# Nanobody mutations against DNA gyrase subunit A

The target was DNA gyrase subunit A from Micrococcaceae.

Target sequence: MHESELQTKQEMMILEALVQAIDRREEVFDAIGSSENLDEANLRVSQLLGVGENCGRAVLDMQARRFTRDQRQILALHLEELRSKLSRAQ

Starting nanobody, numbered sequentially along the chain: EVKLVESGGGLVQPGGSLRLSCAASGSSIRNMLMGWYRQTPGKQRDLVADITPLDITIYGDSVKGRFTISRDNTKNTVYLQMNSLKPEDTAVYYCYGLDANFNEYWGQGTQVTVSS

Predicted complex (target, then binder):
Amino acid sequence: MHESELQTKQEMMILEALVQAIDRREEVFDAIGSSENLDEANLRVSQLLGVGENCGRAVLDMQARRFTRDQRQILALHLEELRSKLSRAQ
Amino acid sequence: EVKLVESGGGLVQPGGSLRLSCAASGSSIRNMLMGWYRQTPGKQRDLVADITPLDITIYGDSVKGRFTISRDNTKNTVYLQMNSLKPEDTAVYYCYGLDANFNEYWGQGTQVTVSS
Repeated sequence: MHESELQTKQEMMILEALVQAIDRREEVFDAIGSSENLDEANLRVSQLLGVGENCGRAVLDMQARRFTRDQRQILALHLEELRSKLSRAQ
Repeated sequence: EVKLVESGGGLVQPGGSLRLSCAASGSSIRNMLMGWYRQTPGKQRDLVADITPLDITIYGDSVKGRFTISRDNTKNTVYLQMNSLKPEDTAVYYCYGLDANFNEYWGQGTQVTVSS
């Protein structure tokens, strides 16, 4: 497999997790607020969203300003762009 | 470590259908990007389909509309439904996995032959 293709798949998995976190922001912040530390928060958020720990970490590192409707749309458009890129790569 | 084992390949006439299965063991596929690739002799492996942990699907342009990838996390299995098969679809089909730590896994392959 081509290395840039792998990087695109990784980015897609991360972007998917970010969009889901924005959509479920009340649950995400409840999970974070009930956690003793960052490791526990990562575990709880990852389990909540059905994602892996790299994606959970990306959610925890997200700046609060990225939760606006226009920022979500930018992420969704980027995700679709990556999906199209993978489809055309073969 | 995840082990992927394909099944369901075989010989089929043009216009026919096959369903490939990929049974995973060693870890759950729930948080994995899973997929199917195919390879003909002397060529690179080509993307057939990917499915993300959140069920976004990606298809190669040559199979779009004819093939459907799906997953059943409770059976730890990924499927490829192949319809309207053409001689050009003849290849070895490989199951692919990308886990939550971005490690890649490949199956051993199953032959699909579309011939009159």

All structures and binding outcomes here were predicted by computation, not measured in an assay.

## I58E+Y96I

In the starting binder, I58 in CDR2 lay against target M12, L86 and S87, while Y96 in CDR3 met target M1 and K9. The double mutant was a far poorer predicted binder and could not be placed reliably on the target. Putting a charge among nonpolar side chains or removing the aromatic ring could each have been responsible.

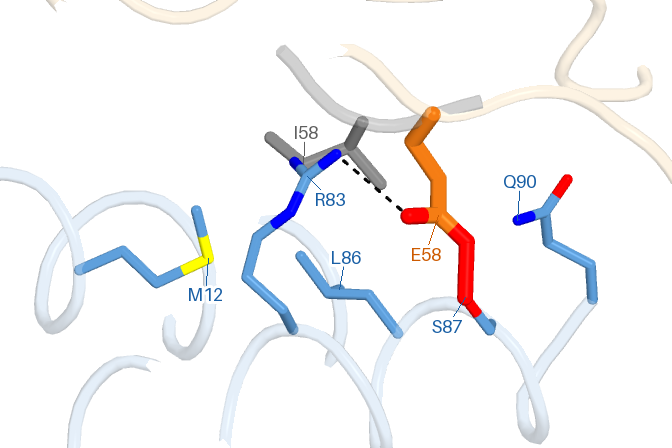
I58E, with the old side chain in gray, the new one in orange, and target M12, R83, L86, S87 and Q90 in blue. These views use one predicted model apiece and draw its polar contacts as dashes; the text goes by what most predictions agree on, which may be fewer bonds.

## F102M

F102, in the binder's CDR3, rested on target Q10, M13, I14 and N54. With methionine there, the modelled interaction got weaker. M102 kept only target Q10, and binder L98 lost target M13, suggesting that a thin, flexible chain covered this patch less well than a ring.

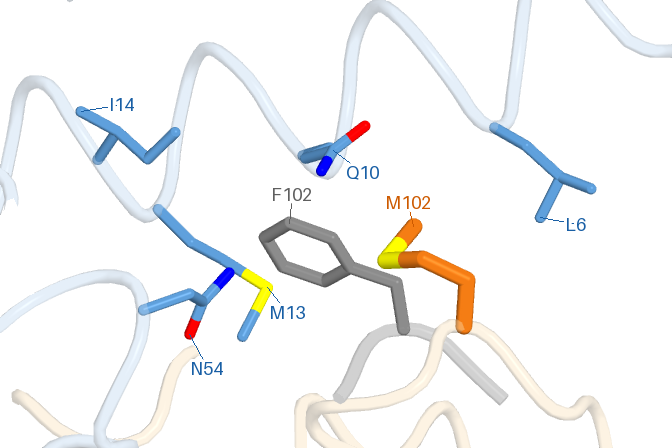
F102M beside target Q10, M13, I14 and N54.

## D50G

Binder D50, in CDR2, formed a salt bridge with target K9. Glycine was predicted to be very damaging, and no dependable binding arrangement emerged. The lysine's loss of its charge partner was a likely cause, perhaps compounded by a looser backbone.

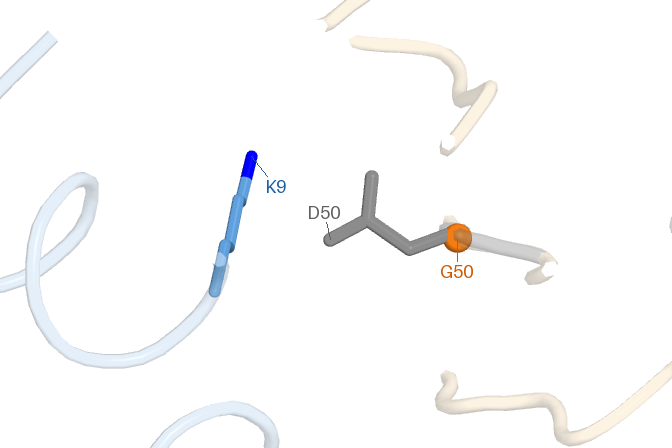
D50G laid onto the earlier design's pose, with target K9.

## T52V

The binder's T52, also in CDR2, sat against target E16 and hydrogen-bonded to it. The valine mutant was a much poorer predicted binder, with no clear position on the target. Valine is about the size of threonine but has no hydroxyl, so the hydrogen bond probably mattered.

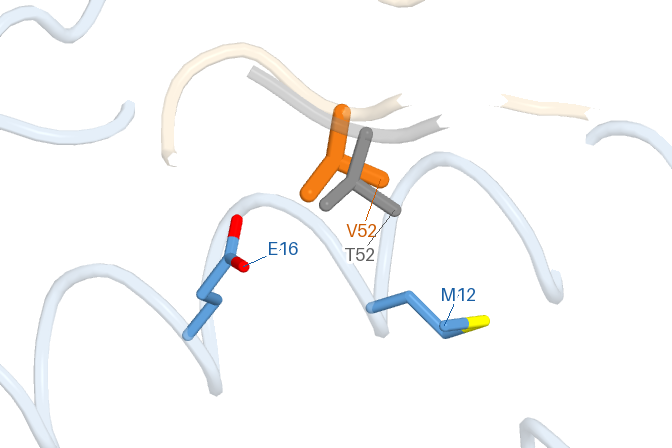
T52V near target M12 and E16.

## Y59I

Y59, in the binder's CDR2, made a hydrogen bond through its backbone to target S87. Isoleucine was predicted to be helpful, and Y59I was carried forward. The bond survived, as backbone bonds often do when a side chain changes, but the contacts did not explain the gain.

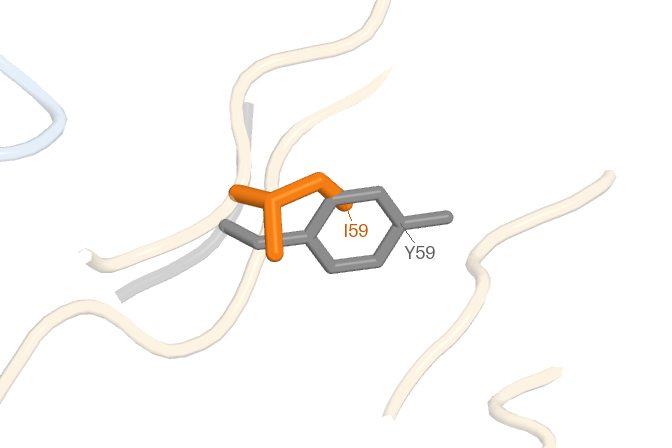
Y59I, with no target residue close enough to be drawn.

## L98I

Binder L98, in CDR3, nestled against L6, K9 and M13 on a target helix. The modelled interaction got stronger with isoleucine, which joined Y59I in the best design so far.

I98 touched the same residues, but contacts changed elsewhere. Binder Y96 gained a hydrogen bond to target K9, binder D50 settled against that lysine, and the backbone of binder L54 bonded to target E16. Binder I56 lost target R83. Branching closer to the backbone may have let the helix seat better.

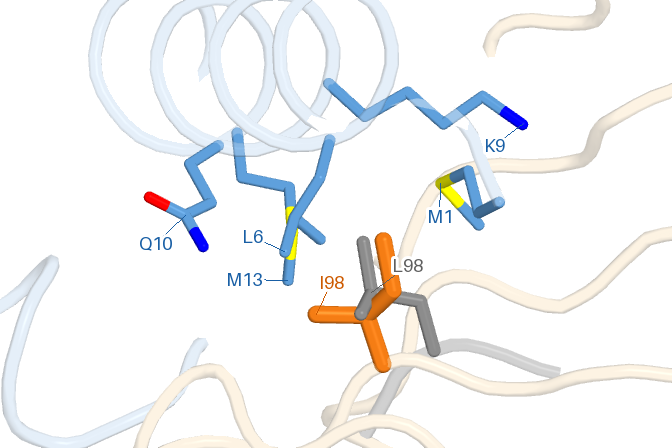
L98I among target M1, L6, K9, Q10 and M13.

## P53W

P53, in the binder's CDR2, leaned on target M13. Tryptophan was predicted to be harmful. It kept M13 and also reached target E16 and V51, but binder T52 lost its hydrogen bond to E16, and binder D50 fitted less closely against target K9. The extra bulk seemed to disturb more valuable interactions than it added.

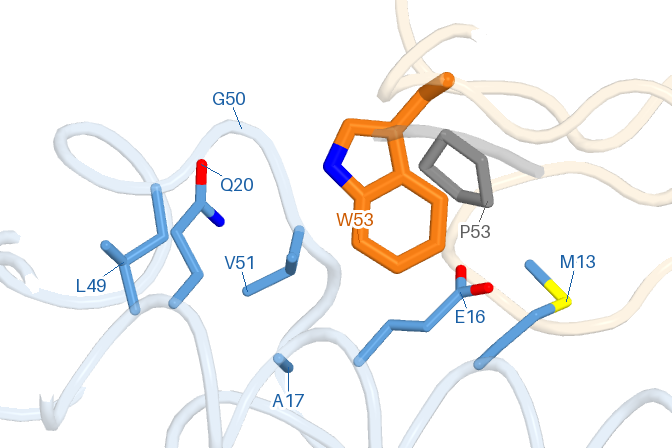
P53W with nearby target residues, including M13, E16 and V51.

## P53N+Y96K

This mutant replaced binder P53, which touched target M13, and binder Y96, which touched target M1 and was now hydrogen-bonded to K9. The modelled interaction became much weaker, leaving no trustworthy structure of the complex. A lysine beside target K9 could have been repelled, and losing proline could have loosened CDR2, but neither mutation was tried alone.

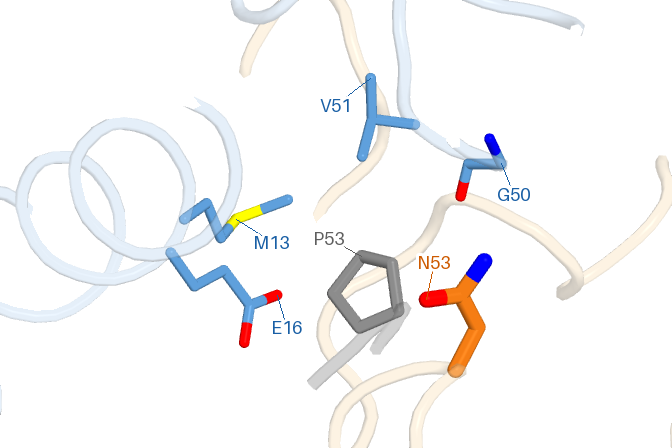
P53N laid onto the earlier design's pose, with target M13, E16, G50 and V51.

## I98F

In the best design so far, I98 contacted target L6, K9 and M13. Phenylalanine made a far poorer predicted binder. The ring added target Q10, yet binder D50, L54 and D61 lost close contact with target K9, V51 and S87, respectively. Since leucine and isoleucine both fared better, the ring was probably too large and shifted the binder.

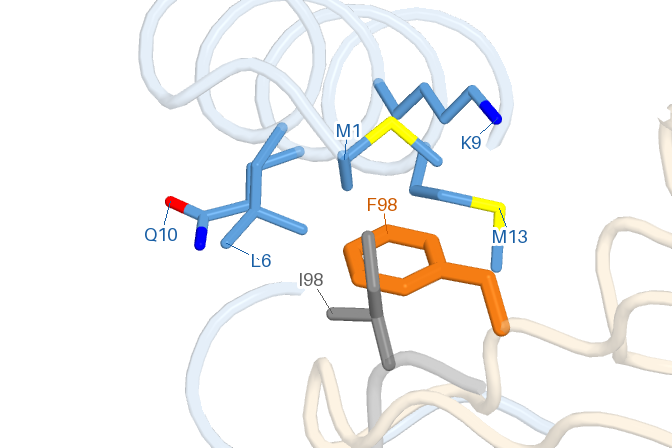
I98F among target M1, L6, K9, Q10 and M13.

## I58Y

Binder I58 now lay among target M12, R83, L86 and S87. Tyrosine was predicted to be highly damaging, and the mutant's placement was uncertain. A site between target helices may have had too little room for a long, polar-tipped ring. A need for a compact nonpolar residue would also fit I58E+Y96I.

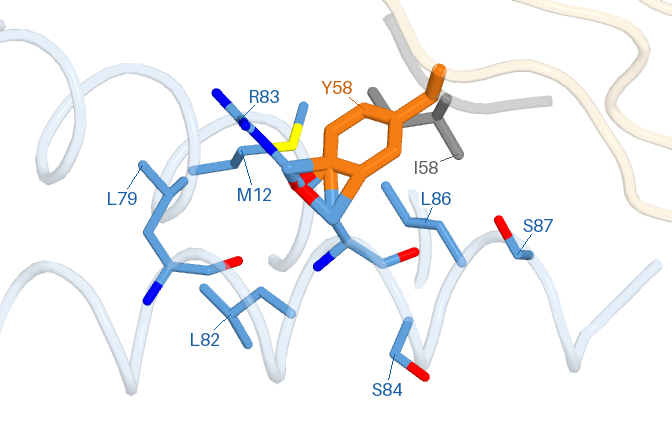
I58Y with surrounding target residues, including M12, R83, L86 and S87.

## L33F+I56N

The binder's L33, in CDR1, touched target K9 and M13, and its I56, in CDR2, touched target E16 and L79. Together the mutations were predicted to be advantageous, and both were kept alongside Y59I and L98I.

F33 retained the leucine's partners and added target M12, while N56 traded the isoleucine's contacts for a hydrogen bond to target E16. Broader cover of the methionines and a polar partner for the glutamate were both plausible contributors.

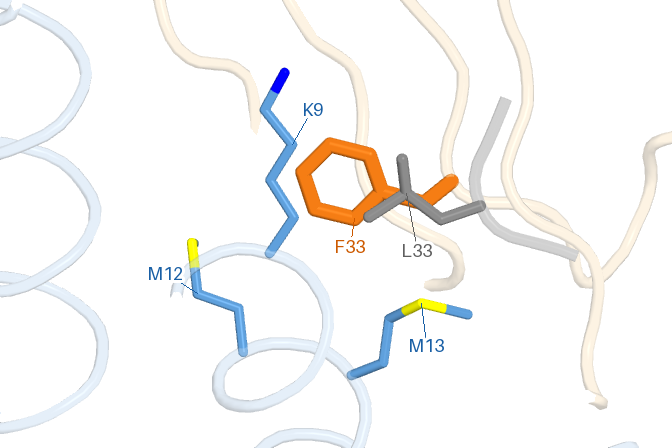
L33F beside target K9, M12 and M13.

## D99S+F102I

In the binder's CDR3, D99 only grazed target M13, whereas F102 now covered target Q10, M13, I14 and C55. The pair weakened the modelled interaction greatly. S99 made no consistent contact, I102 held only target Q10, and binder F33 lost target M12. Loss of the ring was the likelier cause, though D99 might have helped shape the loop.

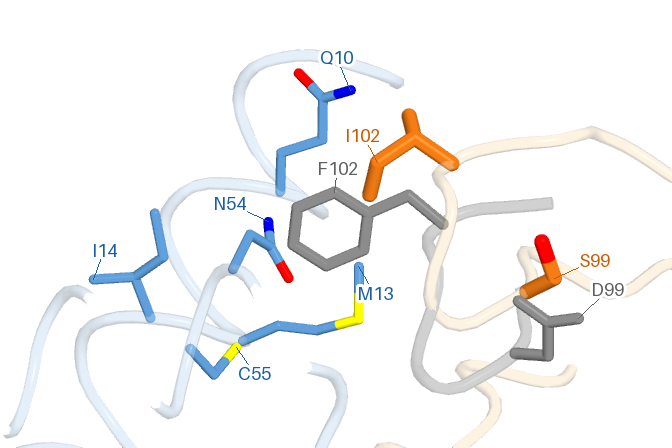
D99S+F102I near target Q10, M13, I14, N54 and C55.

## F102M with L33F+I56N+Y59I+L98I

Binder F102, against target Q10, M13, I14 and C55, was changed to methionine in the updated design. This was predicted to be very harmful. M102 touched target Q10 and M13 and made a backbone hydrogen bond to Q10, but missed I14 and C55. Binder F33 also lost target M12, and binder L54 its bond to target E16. The ring may have supported these newer contacts, which would explain the larger penalty this time.

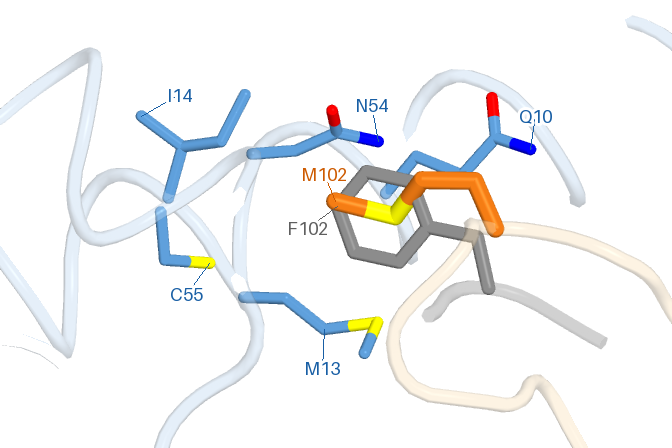
F102M beside target Q10, M13, I14, N54 and C55.

## F33M

The binder's F33 spanned target K9, M12 and M13. Methionine gave a poorer predicted binder. Like the original leucine, it reached K9 and M13 but not M12, and binder L54 lost its backbone bond to target E16. With binder N56 unchanged, this pointed to a benefit from the ring, at least over methionine.

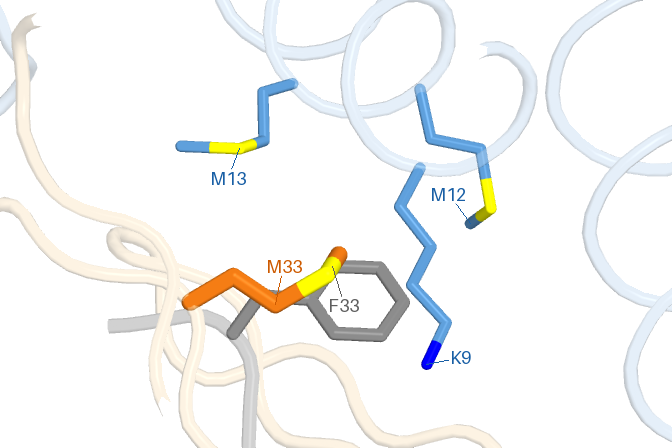
F33M beside target K9, M12 and M13.

## P53K

Binder P53 still rested on target M13. Lysine was predicted to be tolerated, with essentially no change, and the best design so far kept proline. K53 hydrogen-bonded to the backbone of target L49 and G50, while binder F33 lost target M12 and binder L54 its bond to target E16. Gains and losses may have cancelled, and unlike tryptophan, lysine spared binder T52's hydrogen bond.

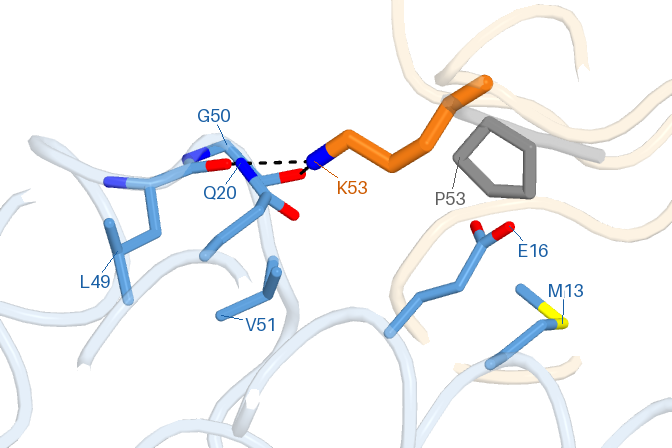
P53K with nearby target residues, including M13, L49 and G50.

## D50F+L54P

In CDR2, binder D50 paired with target K9, and binder L54 both touched target E16 and bonded to it through the backbone. The combination was predicted to be severely damaging and yielded no convincing complex. Phenylalanine cannot form a salt bridge and proline has no backbone NH to donate, so either could have been at fault.

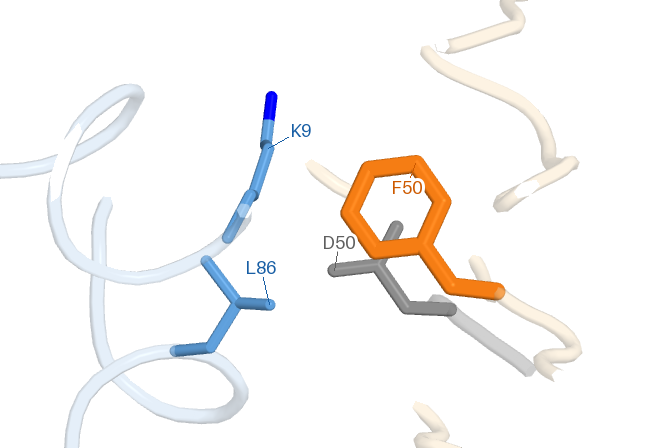
D50F near target K9 and L86.

## D50N

Binder D50, the salt-bridge partner of target K9, was replaced by a neutral residue of similar shape. The modelled interaction got weaker. N50 only brushed target K9 and L86, and binder Y37 lost a hydrogen bond to target E5. The charge itself therefore appeared to matter, although keeping a polar side chain may have softened the loss relative to glycine in the starting design.

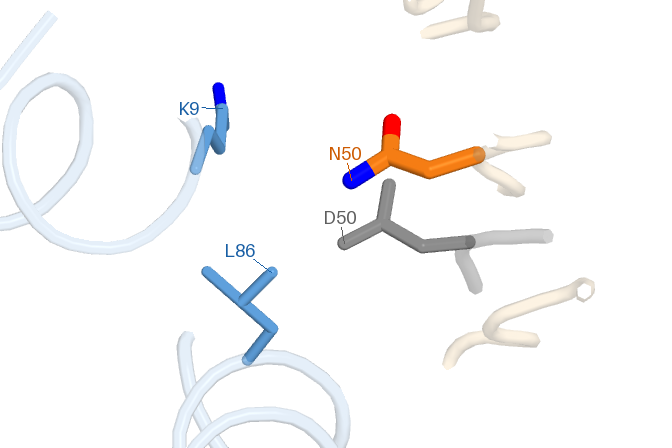
D50N near target K9 and L86.

## L33F+I56N+Y59I+L98I

The best design overall carried these four mutations. It was a far better predicted binder than the start, with a confidently modelled interface.

Final sequence: EVKLVESGGGLVQPGGSLRLSCAASGSSIRNMFMGWYRQTPGKQRDLVADITPLDNTIIGDSVKGRFTISRDNTKNTVYLQMNSLKPEDTAVYYCYGIDANFNEYWGQGTQVTVSS

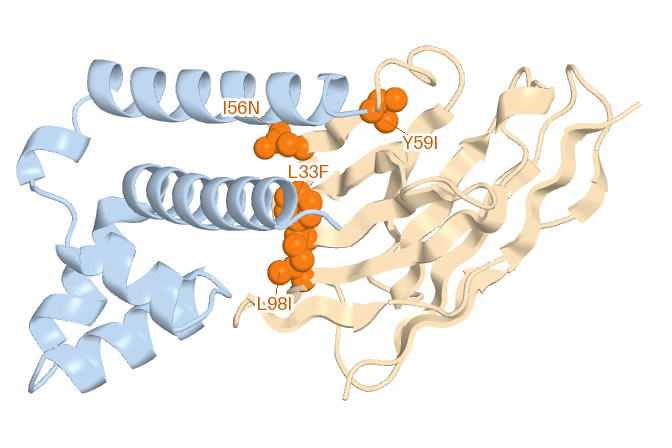
The final complex, with the target in pale blue, the binder in pale orange and the side chains that differ from the start as orange spheres.

## What the predictions favored

The predictions favored polar partners for two charged target residues. Target K9 was best served by an acid at binder position 50, alongside hydrogen bonds from binder Y37 and Y96. Target E16 was met by the binder's T52 hydroxyl, L54 backbone and N56.

Around these, nonpolar shape counted. Aromatic rings did best at binder position 33, over target M12 and M13, and at position 102, over target Q10, M13, I14 and C55. Compact isoleucine was preferred at binder positions 58 and 98, and for unclear reasons at 59. Position 53 accepted proline or lysine.

The models argued against neutralizing binder D50, removing the hydroxyl of T52, replacing either phenylalanine with an aliphatic chain, or placing large rings at 53, 58 or 98. Reaching more of the target did not improve predicted binding when it cost established contacts with target K9 and E16 through added bulk at 53 or 98.